# A Minibinder at the Surface of Catechol 2,3-Dioxygenase

The target is catechol 2,3-dioxygenase from Actinomadura madurae.

Target sequence: MLTGVSHMGFTVADVRSAAAFYERLFGAPPDVRRIYDAPYTADQVGYPGARLDIAIFRIPGSDVRLELIQYLEPTGTPVDIETRNPGTAHLCLVTDDLAAEFARLASLGARPRSAAPVLITSGPNRGRHVAYFRDPQGLTIEIVEARHEERQ

Starting binder: DLRGLTKIQRRVYDALLPFALQYAAEGDAETFGNTLEFVKENFTKDQFAEFLKQFARKYREMQ

Predicted structure:
Amino acid sequence: MLTGVSHMGFTVADVRSAAAFYERLFGAPPDVRRIYDAPYTADQVGYPGARLDIAIFRIPGSDVRLELIQYLEPTGTPVDIETRNPGTAHLCLVTDDLAAEFARLASLGARPRSAAPVLITSGPNRGRHVAYFRDPQGLTIEIVEARHEERQ
Amino acid sequence: DLRGLTKIQRRVYDALLPFALQYAAEGDAETFGNTLEFVKENFTKDQFAEFLKQFARKYREMQ
């Protein structure tokens, strides 16, 4: 029986650079910063001789973690991770001040998909603002305004 | 002239100034440059000029 979410993982080209960005975004260093190259690691990911350079962060306000993985062996090939392409993913983070966080993400080097936060105009999230960003690695991060109850 | 901005756009613009001042004071040239580039790319030429004017005035006050 599945009982929860442990983490969201992304493979990145350069985990050192990615970790530096998320350390600034989350305001804390990673909980885990090491290379995994044991025999069980190779079995886990299905690549003989695998060497994974990993950074793991606690996501603020959550028990879910963000895991950033660089494959040192085997090295991968960059793919087009534009959000319209099937199989791509994004991480959505909740903020209590969407305008300030929008400005902060842009300052940290993330590129927004819109010039400003977007207002949701219908459905259960009506009245909340959202925005998509591409981080410096090209990963998609979304921010969403906390519900009124969550901000109090 | 900021009259063409929506309320939320204005809040974003206003938030960028204290971040720019913080990064400049910290000597974080890369993040400061990102902030200026964002303002330059996402606001009008006049709005960017006004941002730079406000930054220079406030930064001098901090010296």

All structures and binding effects here are model predictions, and experiments might show otherwise.

## The first helix and its neighbours

The first mutant changes binder phenylalanine 19 to leucine, and the predicted outcome is improved engagement of the target. Both side chains, on the first helix, rest against the target's Ala103 and Arg104. The partners are unchanged, so the smaller, flexible leucine may simply fit this helical surface better. This mutant becomes the reference.

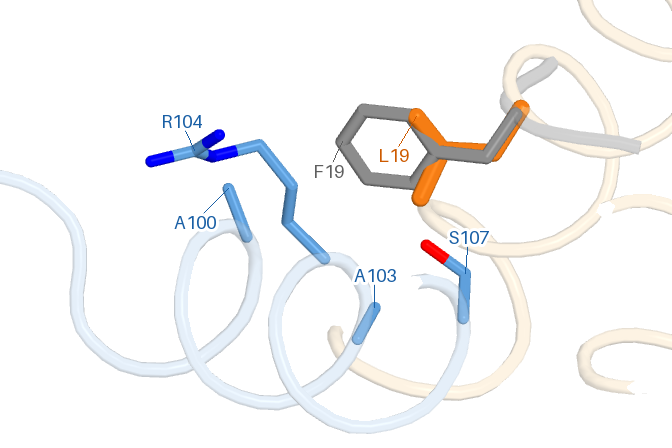
Phenylalanine 19 (gray, old) to leucine (orange, new), beside target Ala103 and Arg104 (blue). Each close-up shows one of several predicted models, with close polar atoms joined by dashes; the description keeps to bonds found in a majority of the models.

For arginine 11 to lysine, leucine 19 to phenylalanine and tyrosine 59 to phenylalanine, the model expects binding to fall. Lys11 still touches target Ala99 but loses arginine's salt bridge to Asp97, and Phe19 undoes the earlier gain. Position 59, on the third helix, stays off the interface. The reference stands.

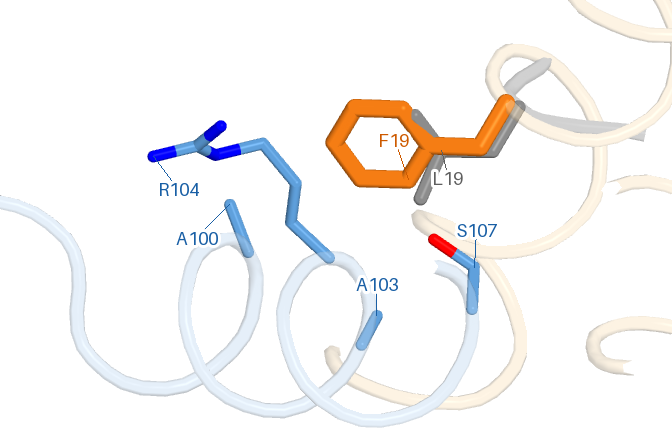
Leucine 19 to phenylalanine, near target Ala103 and Arg104.

Relative to the reference, isoleucine 8 to lysine, tyrosine 23 to leucine and threonine 31 to isoleucine make a far poorer predicted binder, which the model cannot place reliably. In the reference, Ile8 lies against target Pro117 and His129, Tyr23 hydrogen-bonds to Ser107, and Thr31, on the second helix, hydrogen-bonds to Arg24. Charging a nonpolar contact and removing the hydroxyls could each contribute.

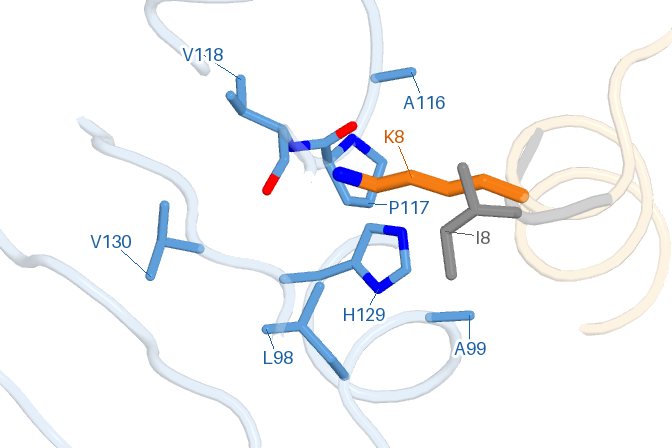
Isoleucine 8 to lysine, overlaid on the reference pose near target Pro117 and His129.

Next come arginine 11 to valine, leucine 19 to isoleucine and tyrosine 23 to serine. The prediction is greatly reduced binding. Val11 cannot pair with target Asp97, Ile19 keeps Ala103 but loses Arg104, and Ser23 has a hydroxyl but apparently lacks the reach for Ser107. Binder Ile8 also leaves His129, and a new salt bridge from binder Glu30 to Arg24 does not compensate.

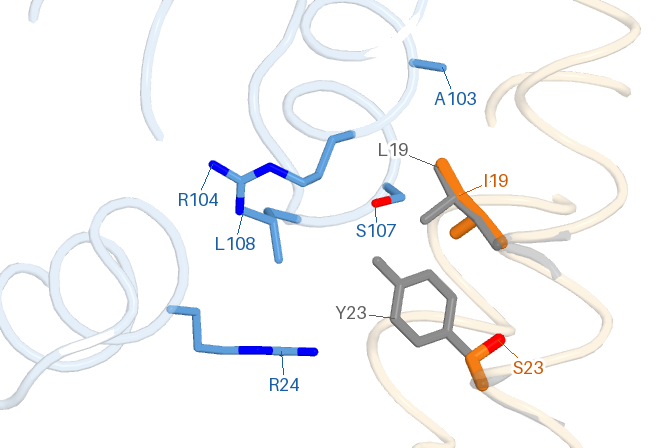
Leucine 19 to isoleucine and tyrosine 23 to serine, with target Ala103, Arg104 and Ser107.

## The second helix and the nonpolar centre

After alanine 29 to lysine, predicted affinity stands about level with that of the reference. Neither side chain at this second-helix position holds a contact with the target, which probably explains why the added charge matters little. The mutation is not kept.

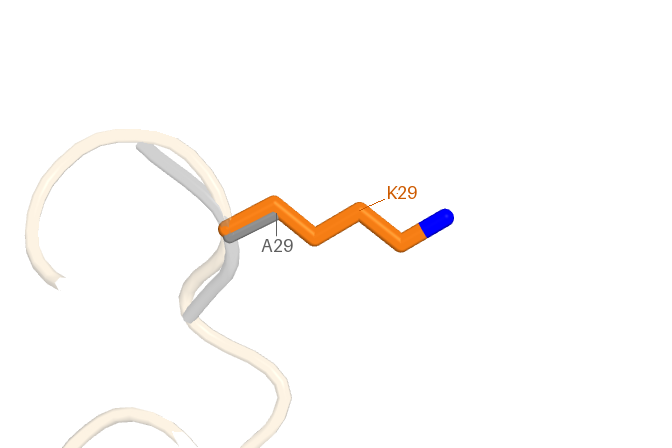
Alanine 29 to lysine, with no target residue close enough to draw.

Valine 12 to isoleucine, leucine 16 to alanine and phenylalanine 38 to glutamine are evaluated together, and they severely hurt predicted binding, leaving no dependable arrangement of the complex. In the reference, Val12 nestles among target Ala99, Phe102 and Pro117, Leu16 covers Ala103, and Phe38 meets Phe102, Ala106 and Pro112. Such a nonpolar patch is plausibly ill served by enlarging one side chain, shortening another and making a third polar.

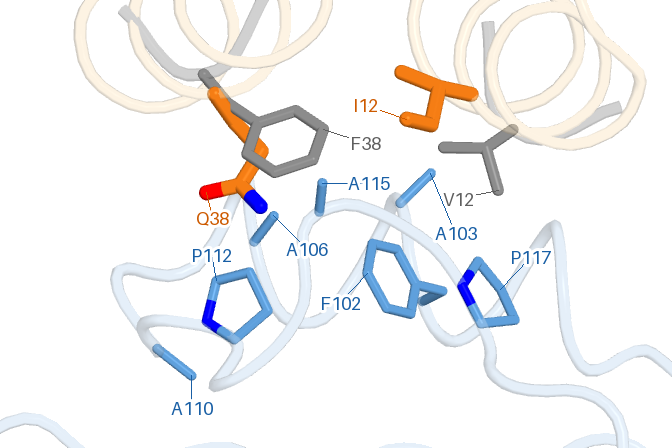
Phenylalanine 38 to glutamine and valine 12 to isoleucine, overlaid on the reference pose near target Phe102, Pro112 and Pro117.

With isoleucine 8 to arginine, arginine 11 to lysine and leucine 16 to aspartate, the computed outcome is a large loss of engagement, and the binder's position becomes uncertain. Charges replace the hydrocarbon that met target Pro117 and Ala103, neither of which offers a countercharge. The cost of stripping water from these groups is a likely cause, and the arginine that paired with Asp97 is gone too.

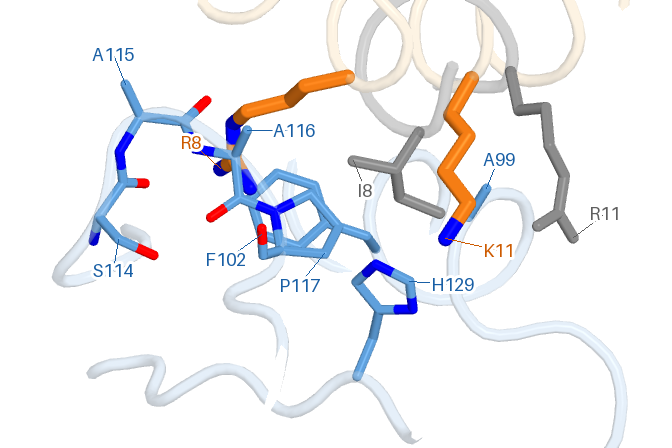
Isoleucine 8 to arginine and arginine 11 to lysine, overlaid on the reference pose near target Ala99, Pro117 and His129.

For leucine 19 to isoleucine with asparagine 42 to tyrosine, the model expects binding to fall. Ile19 retains target Ala103 and Arg104. On the second helix, Asn42 only grazed Ala115, whereas Tyr42 lies against Pro112 and Ala115 and hydrogen-bonds to the Pro112 backbone. Yet binder Tyr23 loses Ser107 and Ile8 loses His129, suggesting that the local gain comes with a costly shift elsewhere.

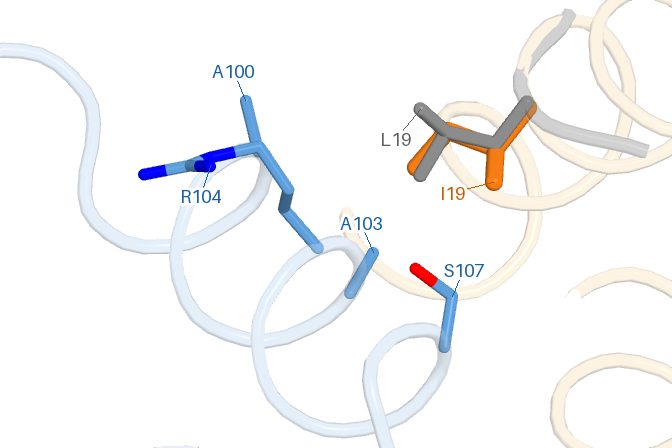
Leucine 19 to isoleucine, beside target Ala103 and Arg104.

Compared with the reference, arginine 11 to valine, valine 12 to glycine and threonine 31 to histidine give a much poorer predicted binder, with no trustworthy placement. Valine cannot supply the salt bridge to target Asp97. Glycine removes the side chain that met Ala99, Phe102 and Pro117, and it also tends to destabilize helices. The part played by His31, replacing a hydrogen-bond partner of Arg24, cannot be separated out.

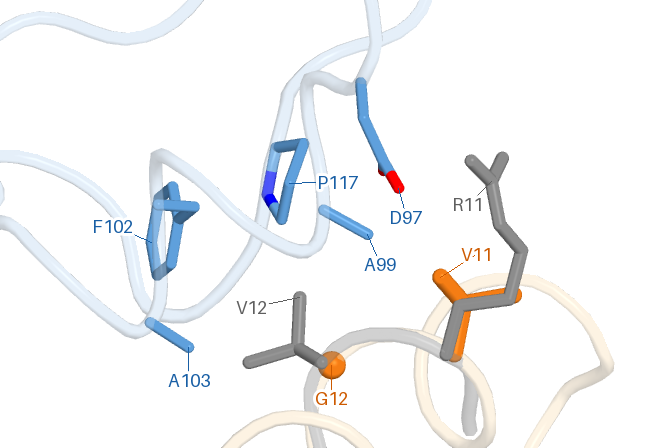
Valine 12 to glycine and arginine 11 to valine, overlaid on the reference pose near target Asp97, Ala99 and Phe102.

The next mutant combines threonine 31 to histidine, leucine 36 to valine and phenylalanine 38 to tyrosine, all on the second helix. The predicted call is enhanced binding. His31 gives up threonine's hydrogen bond to target Arg24 and its contact with Ser107, and lies against Arg24 and Leu108 instead. Tyr38 keeps Ala106 and Pro112 but loses Phe102, while position 36 remains off the interface. The histidine ring may cover this surface better, but the contacts do not single out a cause. All three mutations enter the reference.

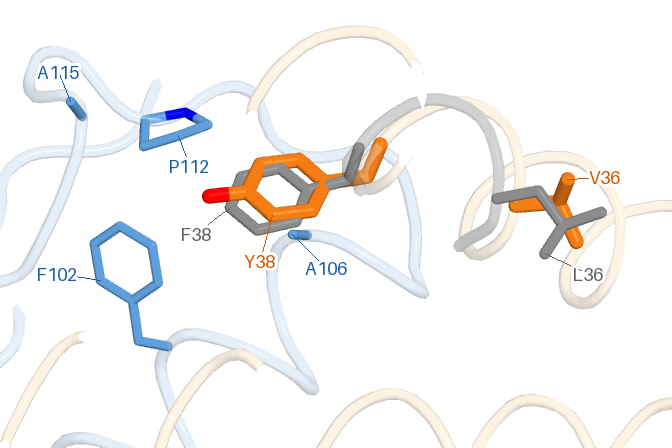
Phenylalanine 38 to tyrosine and leucine 36 to valine, with target Phe102, Ala106 and Pro112.

## Around target Ser107 and Arg24

After tyrosine 23 to glutamine, predicted affinity stands far below that of the reference. Tyrosine both hydrogen-bonds to target Ser107 and rests against it, whereas glutamine scarcely reaches it. Binder Tyr38 gains contact with Phe102 and a hydrogen bond to the Ala115 backbone, without making up the loss. This lone mutation suggests that polarity is not enough at position 23, and that the ring's bulk and reach matter.

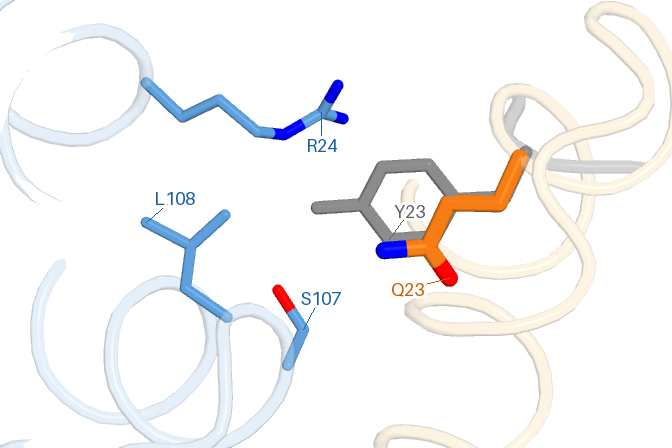
Tyrosine 23 to glutamine, near target Arg24, Ser107 and Leu108.

Evaluated as a pair, valine 12 to isoleucine and aspartate 28 to methionine badly hurt predicted binding, and the model finds no convincing docking. Methionine cannot replace the salt bridge from Asp28, in the loop between the first two helices, to target Arg24. Isoleucine may also crowd the site that Val12 occupies among Ala99, Phe102, Ala103 and Pro117. Either could be responsible.

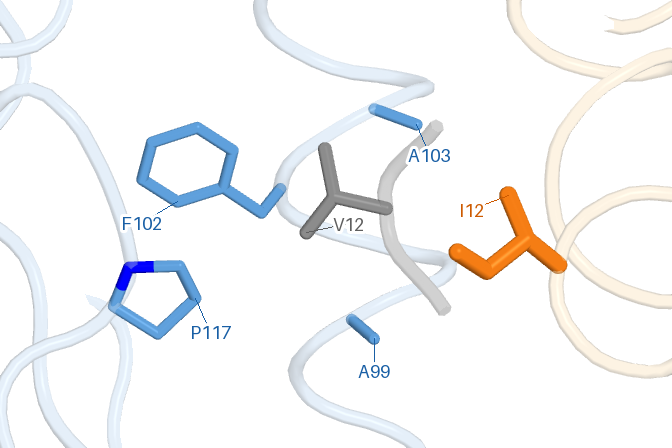
Valine 12 to isoleucine, overlaid on the reference pose among target Ala99, Phe102, Ala103 and Pro117.

The predicted outcome of asparagine 34 to histidine is essentially no change in engagement. Asn34, on the second helix, hydrogen-bonds to the backbone of target Ser107. Histidine loses that bond but spreads across Ser107, Leu108 and Gly109, apparently an even trade. The reference keeps asparagine.

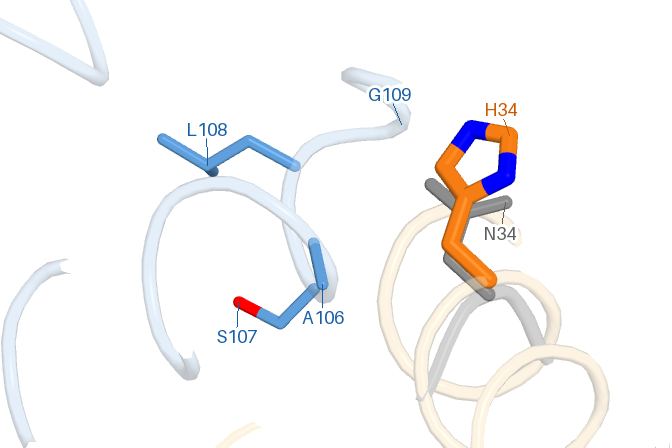
Asparagine 34 to histidine, beside target Ser107, Leu108 and Gly109.

## The helical framework and the rim

For proline 18 to alanine with glutamate 26 to alanine, the model expects binding to rise. Neither first-helix position has a lasting contact with the target, before or after, but binder His31 gains a hydrogen bond to target Arg24. Proline disrupts helical hydrogen bonding and alanine favors helices, so a better-formed scaffold is a reasonable inference, though neither mutation is tested alone. Both join the reference.

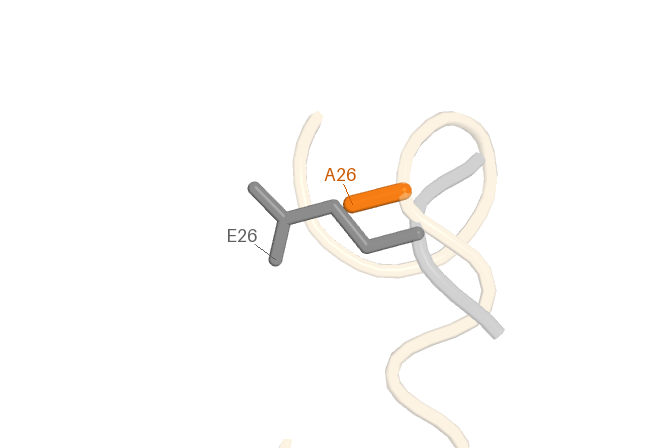
Glutamate 26 to alanine, with no target residue close enough to draw.

Relative to this reference, aspartate 1 to glycine, alanine 15 to serine and lysine 53 to arginine make a roughly equivalent predicted binder. Position 1, at the chain's start, and position 53, on the third helix, do not engage the target. Ser15, like alanine, only brushes target Ala99, Ala100 and Ala103, so its hydroxyl seems to add little. None is retained.

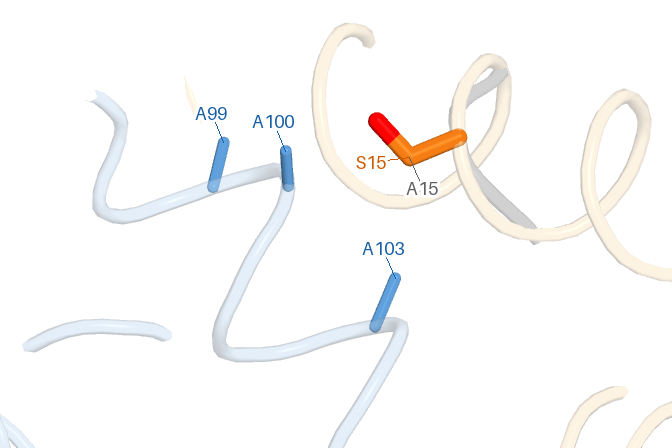
Alanine 15 to serine, facing target Ala99, Ala100 and Ala103.

Another mutant joins leucine 19 to isoleucine, aspartate 28 to alanine and tyrosine 38 to methionine. The prediction is sharply reduced binding. Ile19 keeps target Ala103 and Arg104, Met38 adds Phe102 to tyrosine's contacts, and binder Asn42 settles against Ala115. Ala28, however, loses the salt bridge to Arg24. That is the most visible explanation, although the altered shapes at 19 and 38 may share the responsibility.

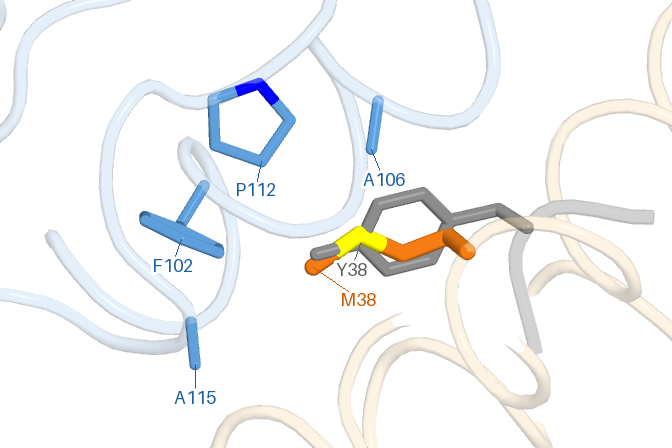
Tyrosine 38 to methionine, with target Phe102, Ala106 and Pro112.

## The interface as a whole

The best design carries Ala18, Leu19, Ala26, His31, Val36 and Tyr38. It is predicted to bind far better than the starting binder, and its interface is modelled with confidence.

Final binder: DLRGLTKIQRRVYDALLALALQYAAAGDAEHFGNTVEYVKENFTKDQFAEFLKQFARKYREMQ

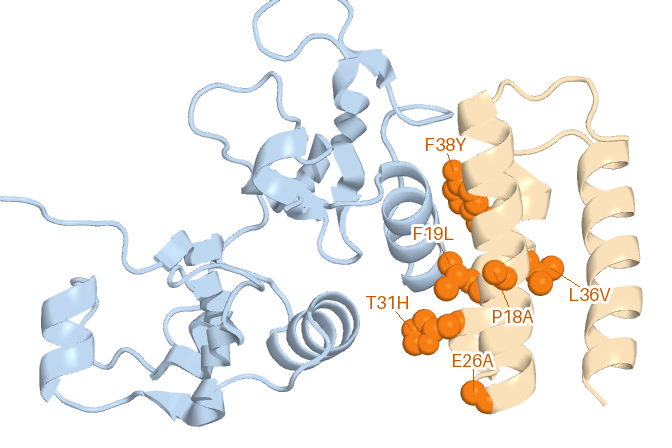
The final complex, with the target pale blue, the binder pale orange and side chains that differ from the start as orange spheres.

The predictions favor a nonpolar centre on the binder: Ile8 against target Pro117 and His129, Val12 against Ala99, Phe102 and Pro117, Leu16 against Ala103, and an aromatic residue at 38 over Ala106 and Pro112. At 19, leucine is preferred to phenylalanine, and isoleucine appears only in mutants that fare worse.

Around that centre, they favor binder Arg11 paired with target Asp97, Asp28 and His31 engaging Arg24, and Tyr23 reaching Ser107. Position 34 accepts asparagine or histidine, and alanines at 18 and 26 appear to help indirectly. The clearest evidence, from single mutations, supports Leu19 and Tyr23; most other preferences are inferred from combinations.

The predictions argue against charging or hollowing out the nonpolar centre, giving up either salt bridge, or shortening Tyr23. In these mutants, extra contacts near the target's Pro112 and Ala115 do not make up for losing an anchor elsewhere.